# A nanobody against a NIPSNAP domain-containing protein

How can a nanobody grip a surface that is both oily and charged? On this NIPSNAP domain-containing protein from a Chloroflexota bacterium, the site combined helices bearing methionines, phenylalanines and glycines with neighbouring strands, and acidic and basic groups lay among the nonpolar ones. A binder had to cover the hydrocarbon without stranding a charge. All structures and binding effects described here were computed, not measured.

Target: MAIVHRRTFFGKPGEGDKIIALLKQGEKLFIKFGMKYKARILSDYNSGRTDRIIWEWEVSSLGQLDADMEKAMKDPKAGAEFGAWFGKLTPLITHAEVDNLAVK

Starting nanobody: QVQLQESGGGLVQAGGSLRLSCAASGSLSSFNSVGWYRQAPGKLRELVAAIYFGVVIKYADSVKGRFTISRDNAKNTVYLQMNSLKAEDTAVYYCNAGRIFMSSDQQYWGQGTQVTVSS

Modelled complex:
Amino acid sequence: MAIVHRRTFFGKPGEGDKIIALLKQGEKLFIKFGMKYKARILSDYNSGRTDRIIWEWEVSSLGQLDADMEKAMKDPKAGAEFGAWFGKLTPLITHAEVDNLAVK
Amino acid sequence: QVQLQESGGGLVQAGGSLRLSCAASGSLSSFNSVGWYRQAPGKLRELVAAIYFGVVIKYADSVKGRFTISRDNAKNTVYLQMNSLKAEDTAVYYCNAGRIFMSSDQQYWGQGTQVTVSS
């Protein structure tokens, strides 16, 4: 059974393109430290929410996701790089929401 | 479930110092983000200081050089040392801890501690 871990970033006005660029950098960063998933970055298409950006990861289990993060964090470079990247993301958004969705 | 409790707030004269503490009821080692936020009356809650992914420290420009965040995992406590306090630092200060980019993106907030800086 596949699970889609979806994170929706609610961007500040006009920040959507910067968020997309940063998520593309983040995808490479997370893969570098062993968090490689079938992934998509989605933006609004004619729904009036142009700065809402969605990042989806397809995982085999939620436990896989947690175990992969714990393993990544054993390398001290991961914390430094994730933290620097995340520090660039947080000023561009008001908040984020997470959904875990089963693929039927 | 984790509970966070702030302490160390109070009334202090401008130029003075306070140290805030945030004690966790559970292990802070399970969180990859900890931080301090503040909210003054009529204003939005704002980041003061955070430790991201255990190592990257971020400060608001308004407090850089005056405030220091630290973490003691053995004591399950996060600290905020506040020096050279100004009237503008008057706010309720909230501790925050979170699990970022994990299966459950839970964040936990303390109830807040009041800091009042008198002139």

Residues are numbered sequentially along each chain, not by an antibody scheme. Every change was made in the nanobody, and each step was compared with the best design so far.

## Phe53Tyr, Arg99Phe and Phe101Lys

In CDR2, Phe53 lay against target Met69, Met73, Gly79, Phe82, Gly83 and Phe86. In CDR3, Arg99 paired with target Asp66, while Phe101 nestled among target Arg7, Phe9, Phe30, Trp55, Trp57, Trp85 and Phe86. Changing all three was expected to reduce affinity, and the starting design stayed.

Tyr53 kept its partners and Phe99 reached target Phe86, but Lys101 touched only target Asp66. Binder Asp105 also lost its salt bridge to target Arg7. Lost aromatic packing and lost charge pairs were both plausible causes.

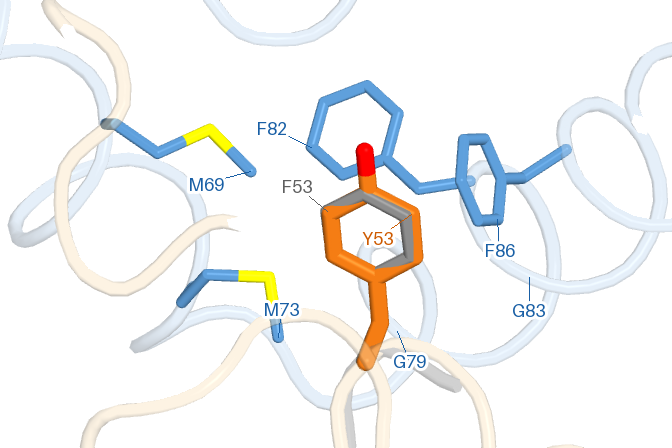
Phe53Tyr beside target Met69, Met73, Phe82 and Phe86, with the old side chain gray, the new one orange and target residues blue. Each close-up shows one of several predicted models, with close polar atoms joined by dashes; the text counts only contacts that most of the models share.

## Met102Arg

Met102 of CDR3 rested on target Asp66 and Met69. Arginine here was predicted to stabilize the complex and was carried forward.

Arg102 still packed on Met69, and its backbone hydrogen-bonded to target Arg7, although binder Phe53 and Phe101 shed some packing. A long side chain with a positive tip may have suited a helix where methionine lies beside acidic residues.

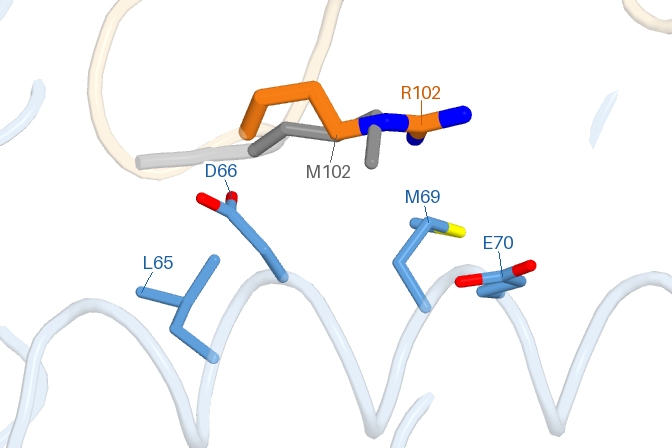
Met102Arg with target Leu65, Asp66, Met69 and Glu70.

## Ser104Thr

Ser104 of CDR3 had no lasting contact with the target. With threonine, the design scored level with the best design so far, which was retained.

Thr104 only grazed target Asn100, so its extra methyl group probably had little to bury against.

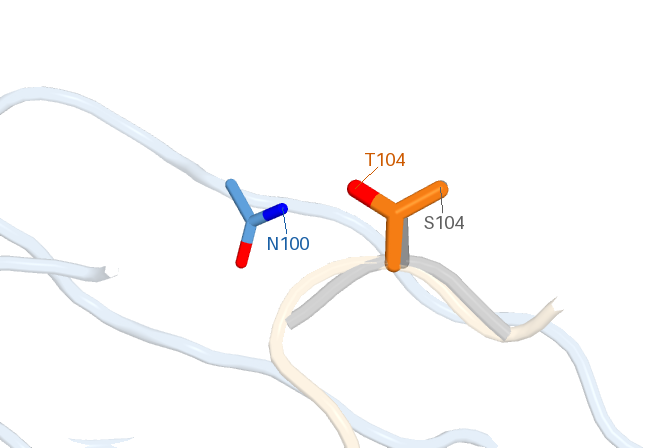
Ser104Thr near target Asn100.

## Gly54Gln, Gly98Lys and Ser104Thr

Neither Gly54 in CDR2 nor Gly98 and Ser104 in CDR3 touched the target steadily. Together, the changes were expected to enhance affinity, and all were kept.

Gln54 and Lys98 made no steady contact, Thr104 again brushed target Asn100, and binder Phe101 regained target Phe9. These contacts explained little. Since Ser104Thr alone had been neutral, replacing one or both flexible glycines may have steadied the loops.

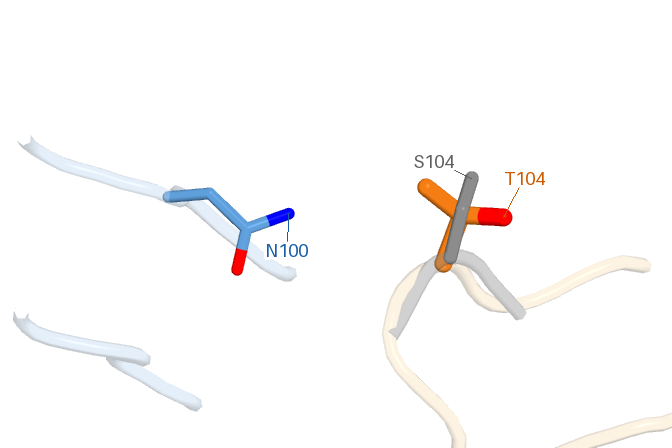
Ser104Thr, one of this step's changes, near target Asn100.

## Leu28Ile and Phe53Trp

Leu28 of CDR1 made no steady target contact, whereas Phe53 covered target Met73, Gly79, Phe82, Gly83 and Phe86. The variant was much less likely to bind, by the model, and was dropped.

No reliable pose emerged, and the step could not separate the two changes. Even away from the interface, a newly branched side chain such as Ile28 might disturb a loop's shape.

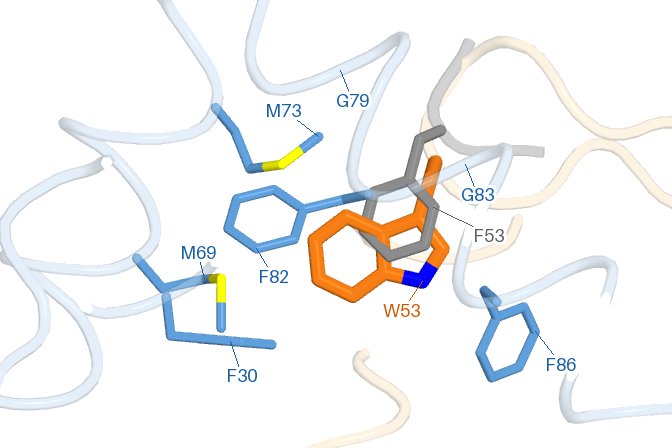
Phe53Trp with target residues including Met73, Phe82 and Phe86.

## Phe101Glu and Arg102Asn

Phe101 contacted target Arg7, Phe9, Phe30, Trp85 and Phe86, and Arg102 engaged target Arg7 and Met69. The pair of changes was predicted to destabilize the complex severely and was discarded.

The model could not place this nanobody with confidence. Glutamate would be costly to bury among aromatic rings, and asparagine lacks arginine's reach and charge; either could have contributed.

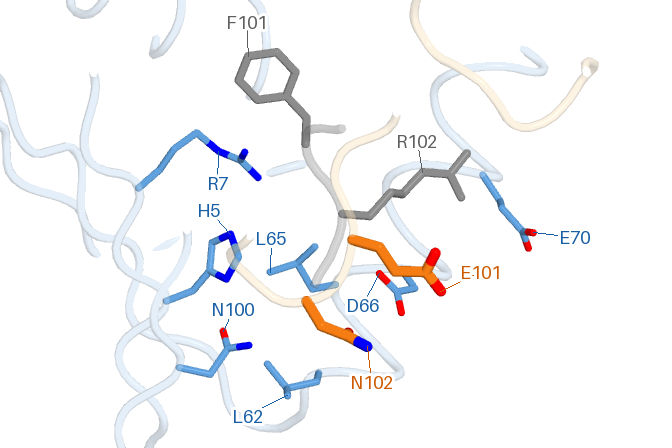
Phe101Glu and Arg102Asn overlaid on the earlier design's pose, near target His5, Arg7, Asp66 and Glu70.

## Tyr52Arg and Val55Leu

In CDR2, Tyr52 lay across target Gly83, Phe86 and Gly87 and hydrogen-bonded to target Thr90. Val55 touched target Gly79 and Ala80. The variant scored far below the best design so far and went no further.

Leu55 kept valine's partners, but Arg52 held only Phe86, and binder Val56 lost target Ala80. Glycines leave a helix backbone exposed, and a flat ring probably covered that surface better than a flexible, charged chain.

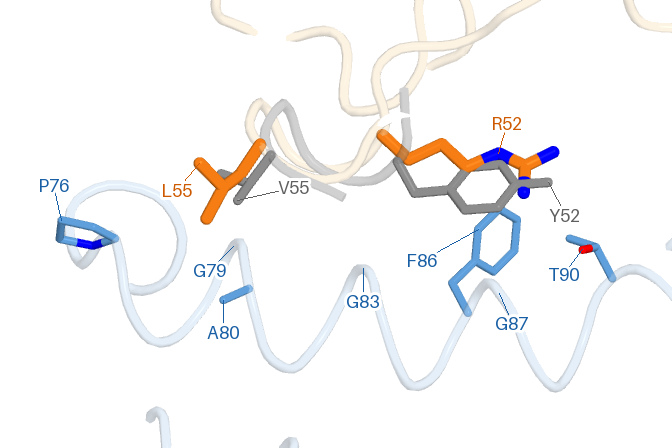
Tyr52Arg and Val55Leu along target Gly79, Ala80, Gly83, Phe86, Gly87 and Thr90.

## Phe53Trp and Ile57Thr

Phe53 still sat on target Met73, Gly79, Phe82, Gly83 and Phe86, while Ile57, also in CDR2, had no steady partner. This combination was expected to enhance affinity and became the best design so far.

Trp53 touched the same residues, and Thr57 stayed clear of the target. Binder Asn32 gained target Met73, while binder Asp105 lost target Val98. The larger ring may have filled the hollow over the glycines more fully, though Thr57 could share the credit. Tryptophan could evidently fit, which cast suspicion on Leu28Ile in the earlier pairing.

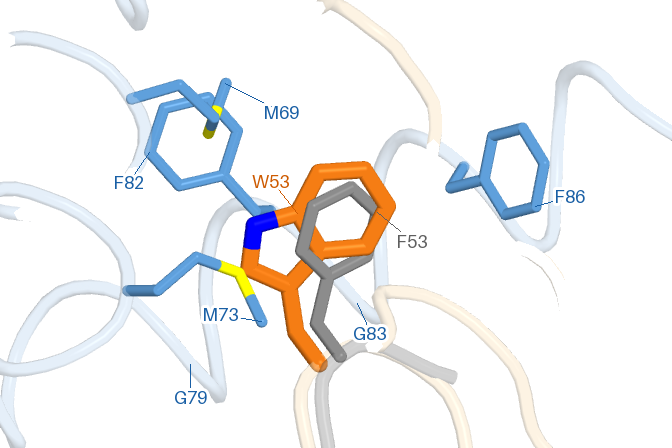
Phe53Trp against target Met69, Met73, Gly79, Phe82, Gly83 and Phe86.

## Trp53Met, Ile100Gln and Asp105Leu

Trp53 covered that helical patch, Ile100 of CDR3 leaned on target Phe86, and Asp105 formed a salt bridge with target Arg7. A large loss of affinity was predicted, so none of the changes was kept.

There was no dependable pose. A ring, a nonpolar contact and a charge pair had gone at once, leaving the cause unresolved.

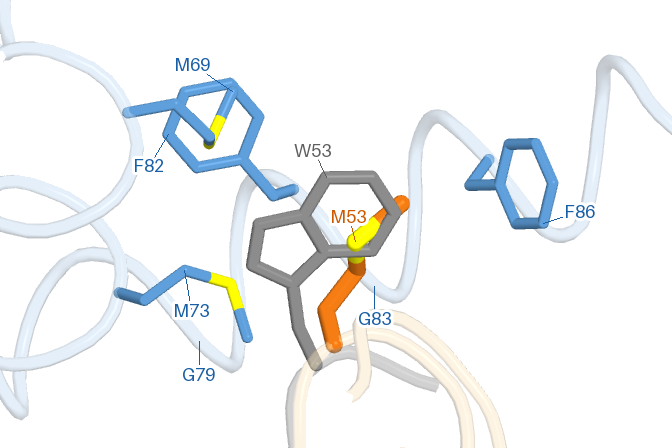
Trp53Met overlaid on the earlier design's pose, with target Met69, Met73, Phe82 and Phe86.

## Trp53Asn

This step changed only Trp53, the ring spanning target Met73, Gly79, Phe82, Gly83 and Phe86. By the model, the asparagine variant was far less likely to bind, and tryptophan stayed.

No convincing complex was found. A small polar amide presumably could not replace a broad ring on this nonpolar surface.

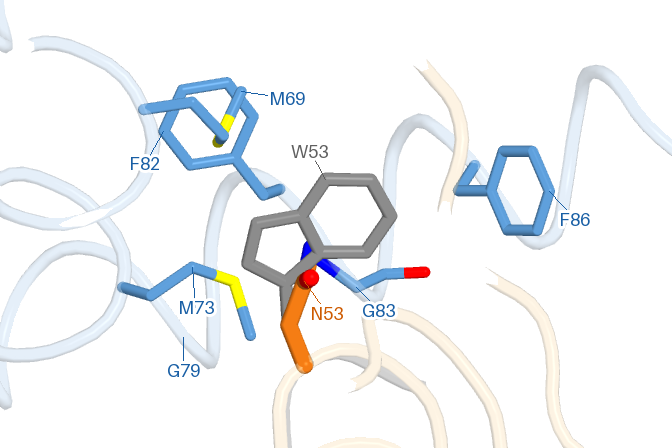
Trp53Asn overlaid on the earlier design's pose, facing target Met73, Gly79, Phe82, Gly83 and Phe86.

## Phe31His

Phe31 of CDR1 only skimmed target Met73. Histidine left predicted affinity essentially unchanged and was not adopted.

His31 made the same faint contact. Binder Trp53 picked up target Met69 and binder Arg102 picked up target Asp66, while binder Asn32 lost Met73. Position 31 seemed too peripheral for the choice of ring to matter.

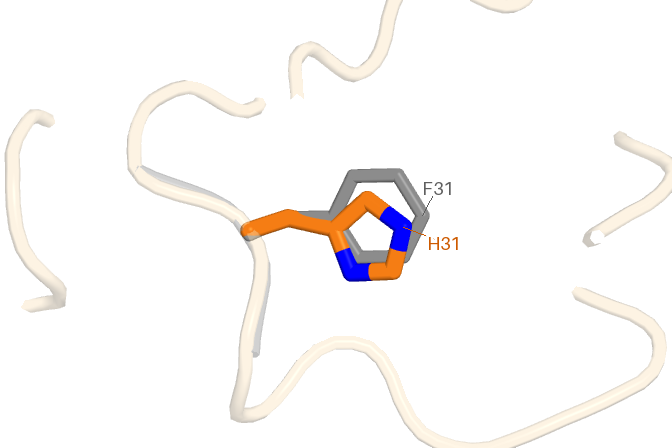
Phe31His, with no target residue close enough to be drawn.

## Ser30Tyr, Arg102Gln and Asp105Asn

Ser30 of CDR1 lightly touched target Glu70 and Met73. By now Arg102 packed on target Met69, formed a salt bridge with Glu70, and hydrogen-bonded through its backbone to target His5 and Arg7. Asp105 also paired with Arg7. The changes were predicted to destabilize the complex greatly and were set aside.

Tyr30 found no steady partner. Gln102 kept Met69 and the backbone bond to Arg7, while Asn105 hydrogen-bonded to Arg7 and the backbone of target Ala96 and touched target Val98. Both salt bridges were gone, suggesting that neutral amides were poor substitutes, though no change was tested alone.

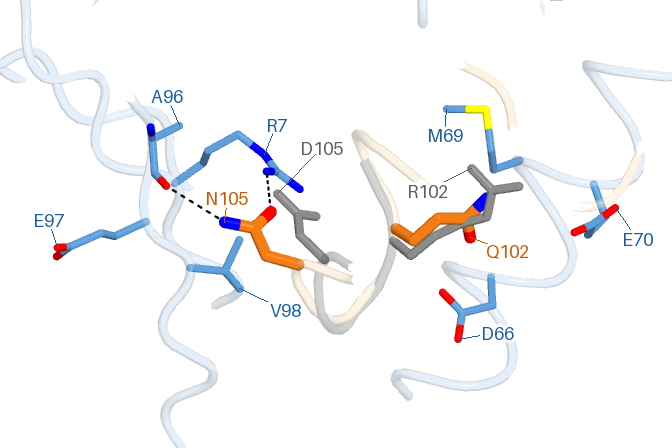
Arg102Gln and Asp105Asn with target Arg7, Met69, Glu70, Ala96 and Val98.

## Tyr52Ala and Phe101His

Tyr52 covered target Gly83, Phe86 and Gly87, and Phe101 met target Arg7, Phe30, Trp85 and Phe86. The variant scored far below the best design so far and was abandoned.

Its placement was uncertain. Alanine removed one ring and histidine made the other smaller and more polar, probably weakening the packing around Phe86.

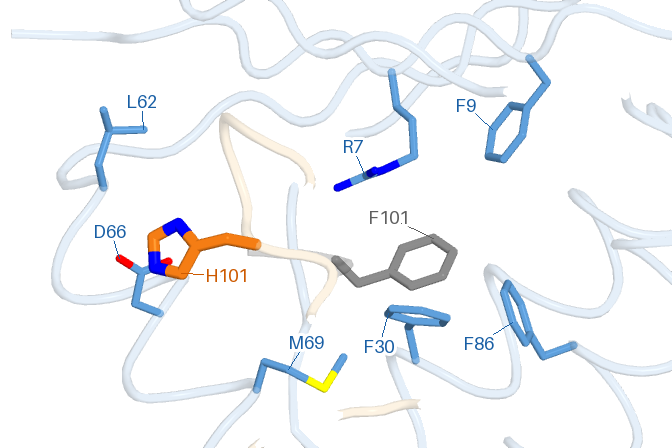
Phe101His overlaid on the earlier design's pose, with target Arg7, Phe9, Phe30 and Phe86.

## Tyr52Val and Ser103Phe

Tyr52 lay on the same helical stretch. Ser103 of CDR3 touched target Leu62, made backbone hydrogen bonds to target Asp66 and Asn100, and bonded to Asp66 through its hydroxyl. These changes were expected to reduce affinity sharply and were not retained.

Val52 merely brushed target Gly79 and Gly83. Phe103 kept Leu62 and the backbone bonds but had no hydroxyl for Asp66, and binder Arg102 lost its backbone bond to target Arg7. Either the missing ring or the missing hydroxyl could have mattered.

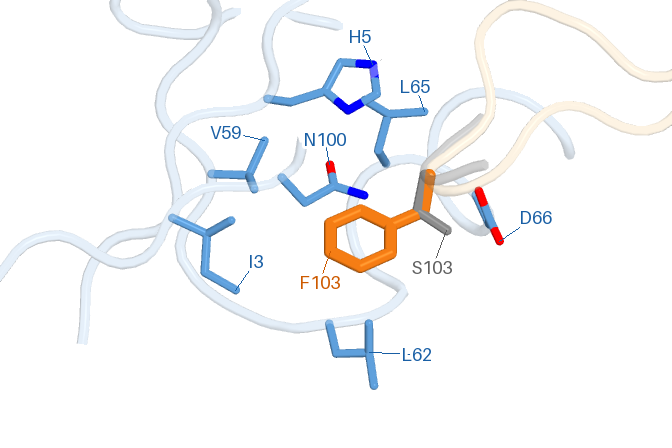
Ser103Phe among target His5, Leu62, Leu65, Asp66 and Asn100.

## Ile100Arg

Binder Ile100 rested against target Phe86. Arginine made binding much less likely, by the model, so isoleucine remained.

No trustworthy pose resulted. The change put a positive charge at a nonpolar contact near target Arg7, where burial and repulsion may both have been costly.

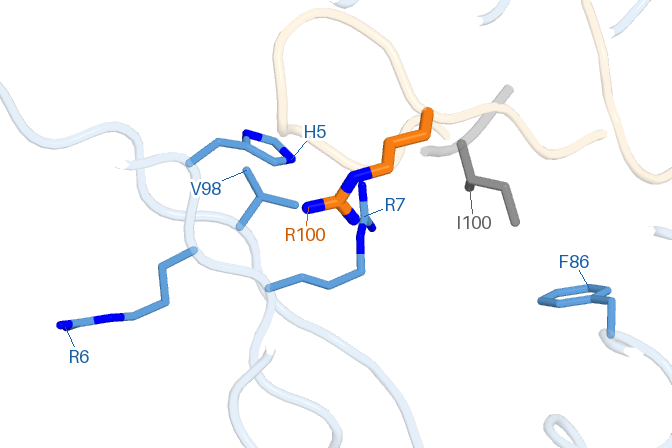
Ile100Arg overlaid on the earlier design's pose, near target His5, Arg6, Arg7, Phe86 and Val98.

## Asn32Tyr

Asn32 of CDR1 packed against target Met73. Tyrosine was predicted to destabilize the complex markedly and was not carried forward.

Tyr32 reached target Phe86 instead. Despite some new contacts elsewhere, binder Tyr52 lost Phe86 and target Gly87, and binder Val56 lost target Ala80. The added ring apparently crowded CDR2 out of its seat.

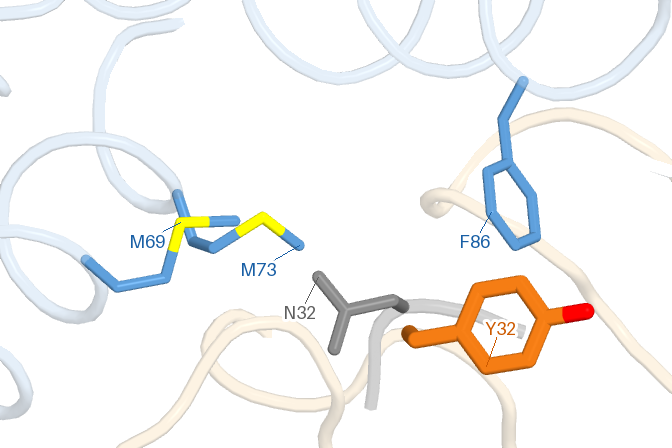
Asn32Tyr with target Met69, Met73 and Phe86.

## Asn32Arg, Ser103Leu and Asp105Ser

Asn32 touched target Met73, Ser103 engaged target Leu62, Asp66 and Asn100, and Asp105 paired with target Arg7. The triple variant scored far below the best design so far, which stood.

The model offered no firm pose. Extra bulk at position 32, the lost hydroxyl and the lost salt bridge were all possible causes.

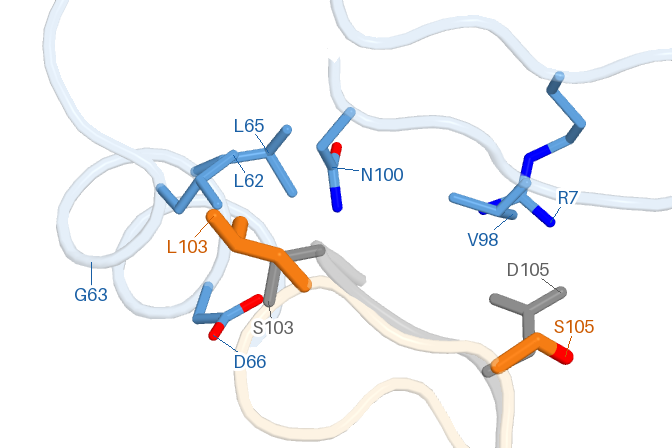
Ser103Leu and Asp105Ser overlaid on the earlier design's pose, near target Arg7, Leu62, Asp66 and Asn100.

## The resulting design

The best design overall carried Phe53Trp, Gly54Gln, Ile57Thr, Gly98Lys, Met102Arg and Ser104Thr. It scored far above the starting nanobody, with a confidently predicted interface.

Its sequence: QVQLQESGGGLVQAGGSLRLSCAASGSLSSFNSVGWYRQAPGKLRELVAAIYWQVVTKYADSVKGRFTISRDNAKNTVYLQMNSLKAEDTAVYYCNAKRIFRSTDQQYWGQGTQVTVSS

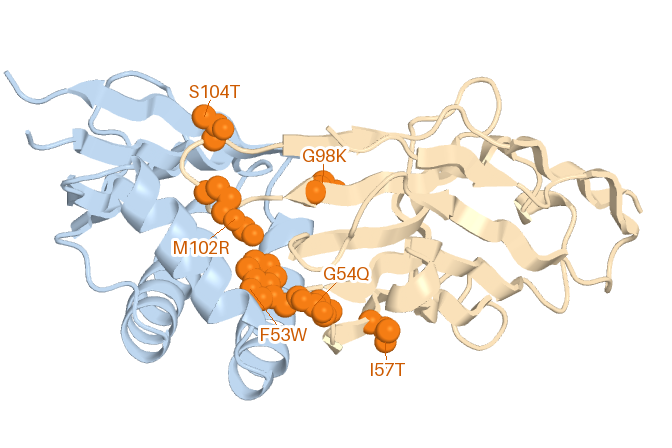
The whole final complex, with the target pale blue, the binder pale orange and side chains that differ from the start as orange spheres.

## What this target wants from a binder

The predictions favored nonpolar packing around target Phe86. Binder Tyr52 and Trp53 laid broad rings on the glycine-bearing helix, supported by Val55, Val56 and a hydrogen bond from Lys58 to the backbone of target Gly87. Binder Ile100 supplied an aliphatic contact, and Phe101 a ring against target Phe30, Trp85 and Phe86.

Beside this core, they favored matched polar groups: binder Arg102 for target Glu70, the small hydroxyl of Ser103 for target Asp66, and Asp105 for target Arg7.

They disfavored a small polar residue at binder position 53, a positive charge at 100 and bulk at 32, each shown by a single change. Variants that replaced Tyr52, Phe101, Ser103 or Asp105, or gave up Arg102, also scored lower, although always with other changes present.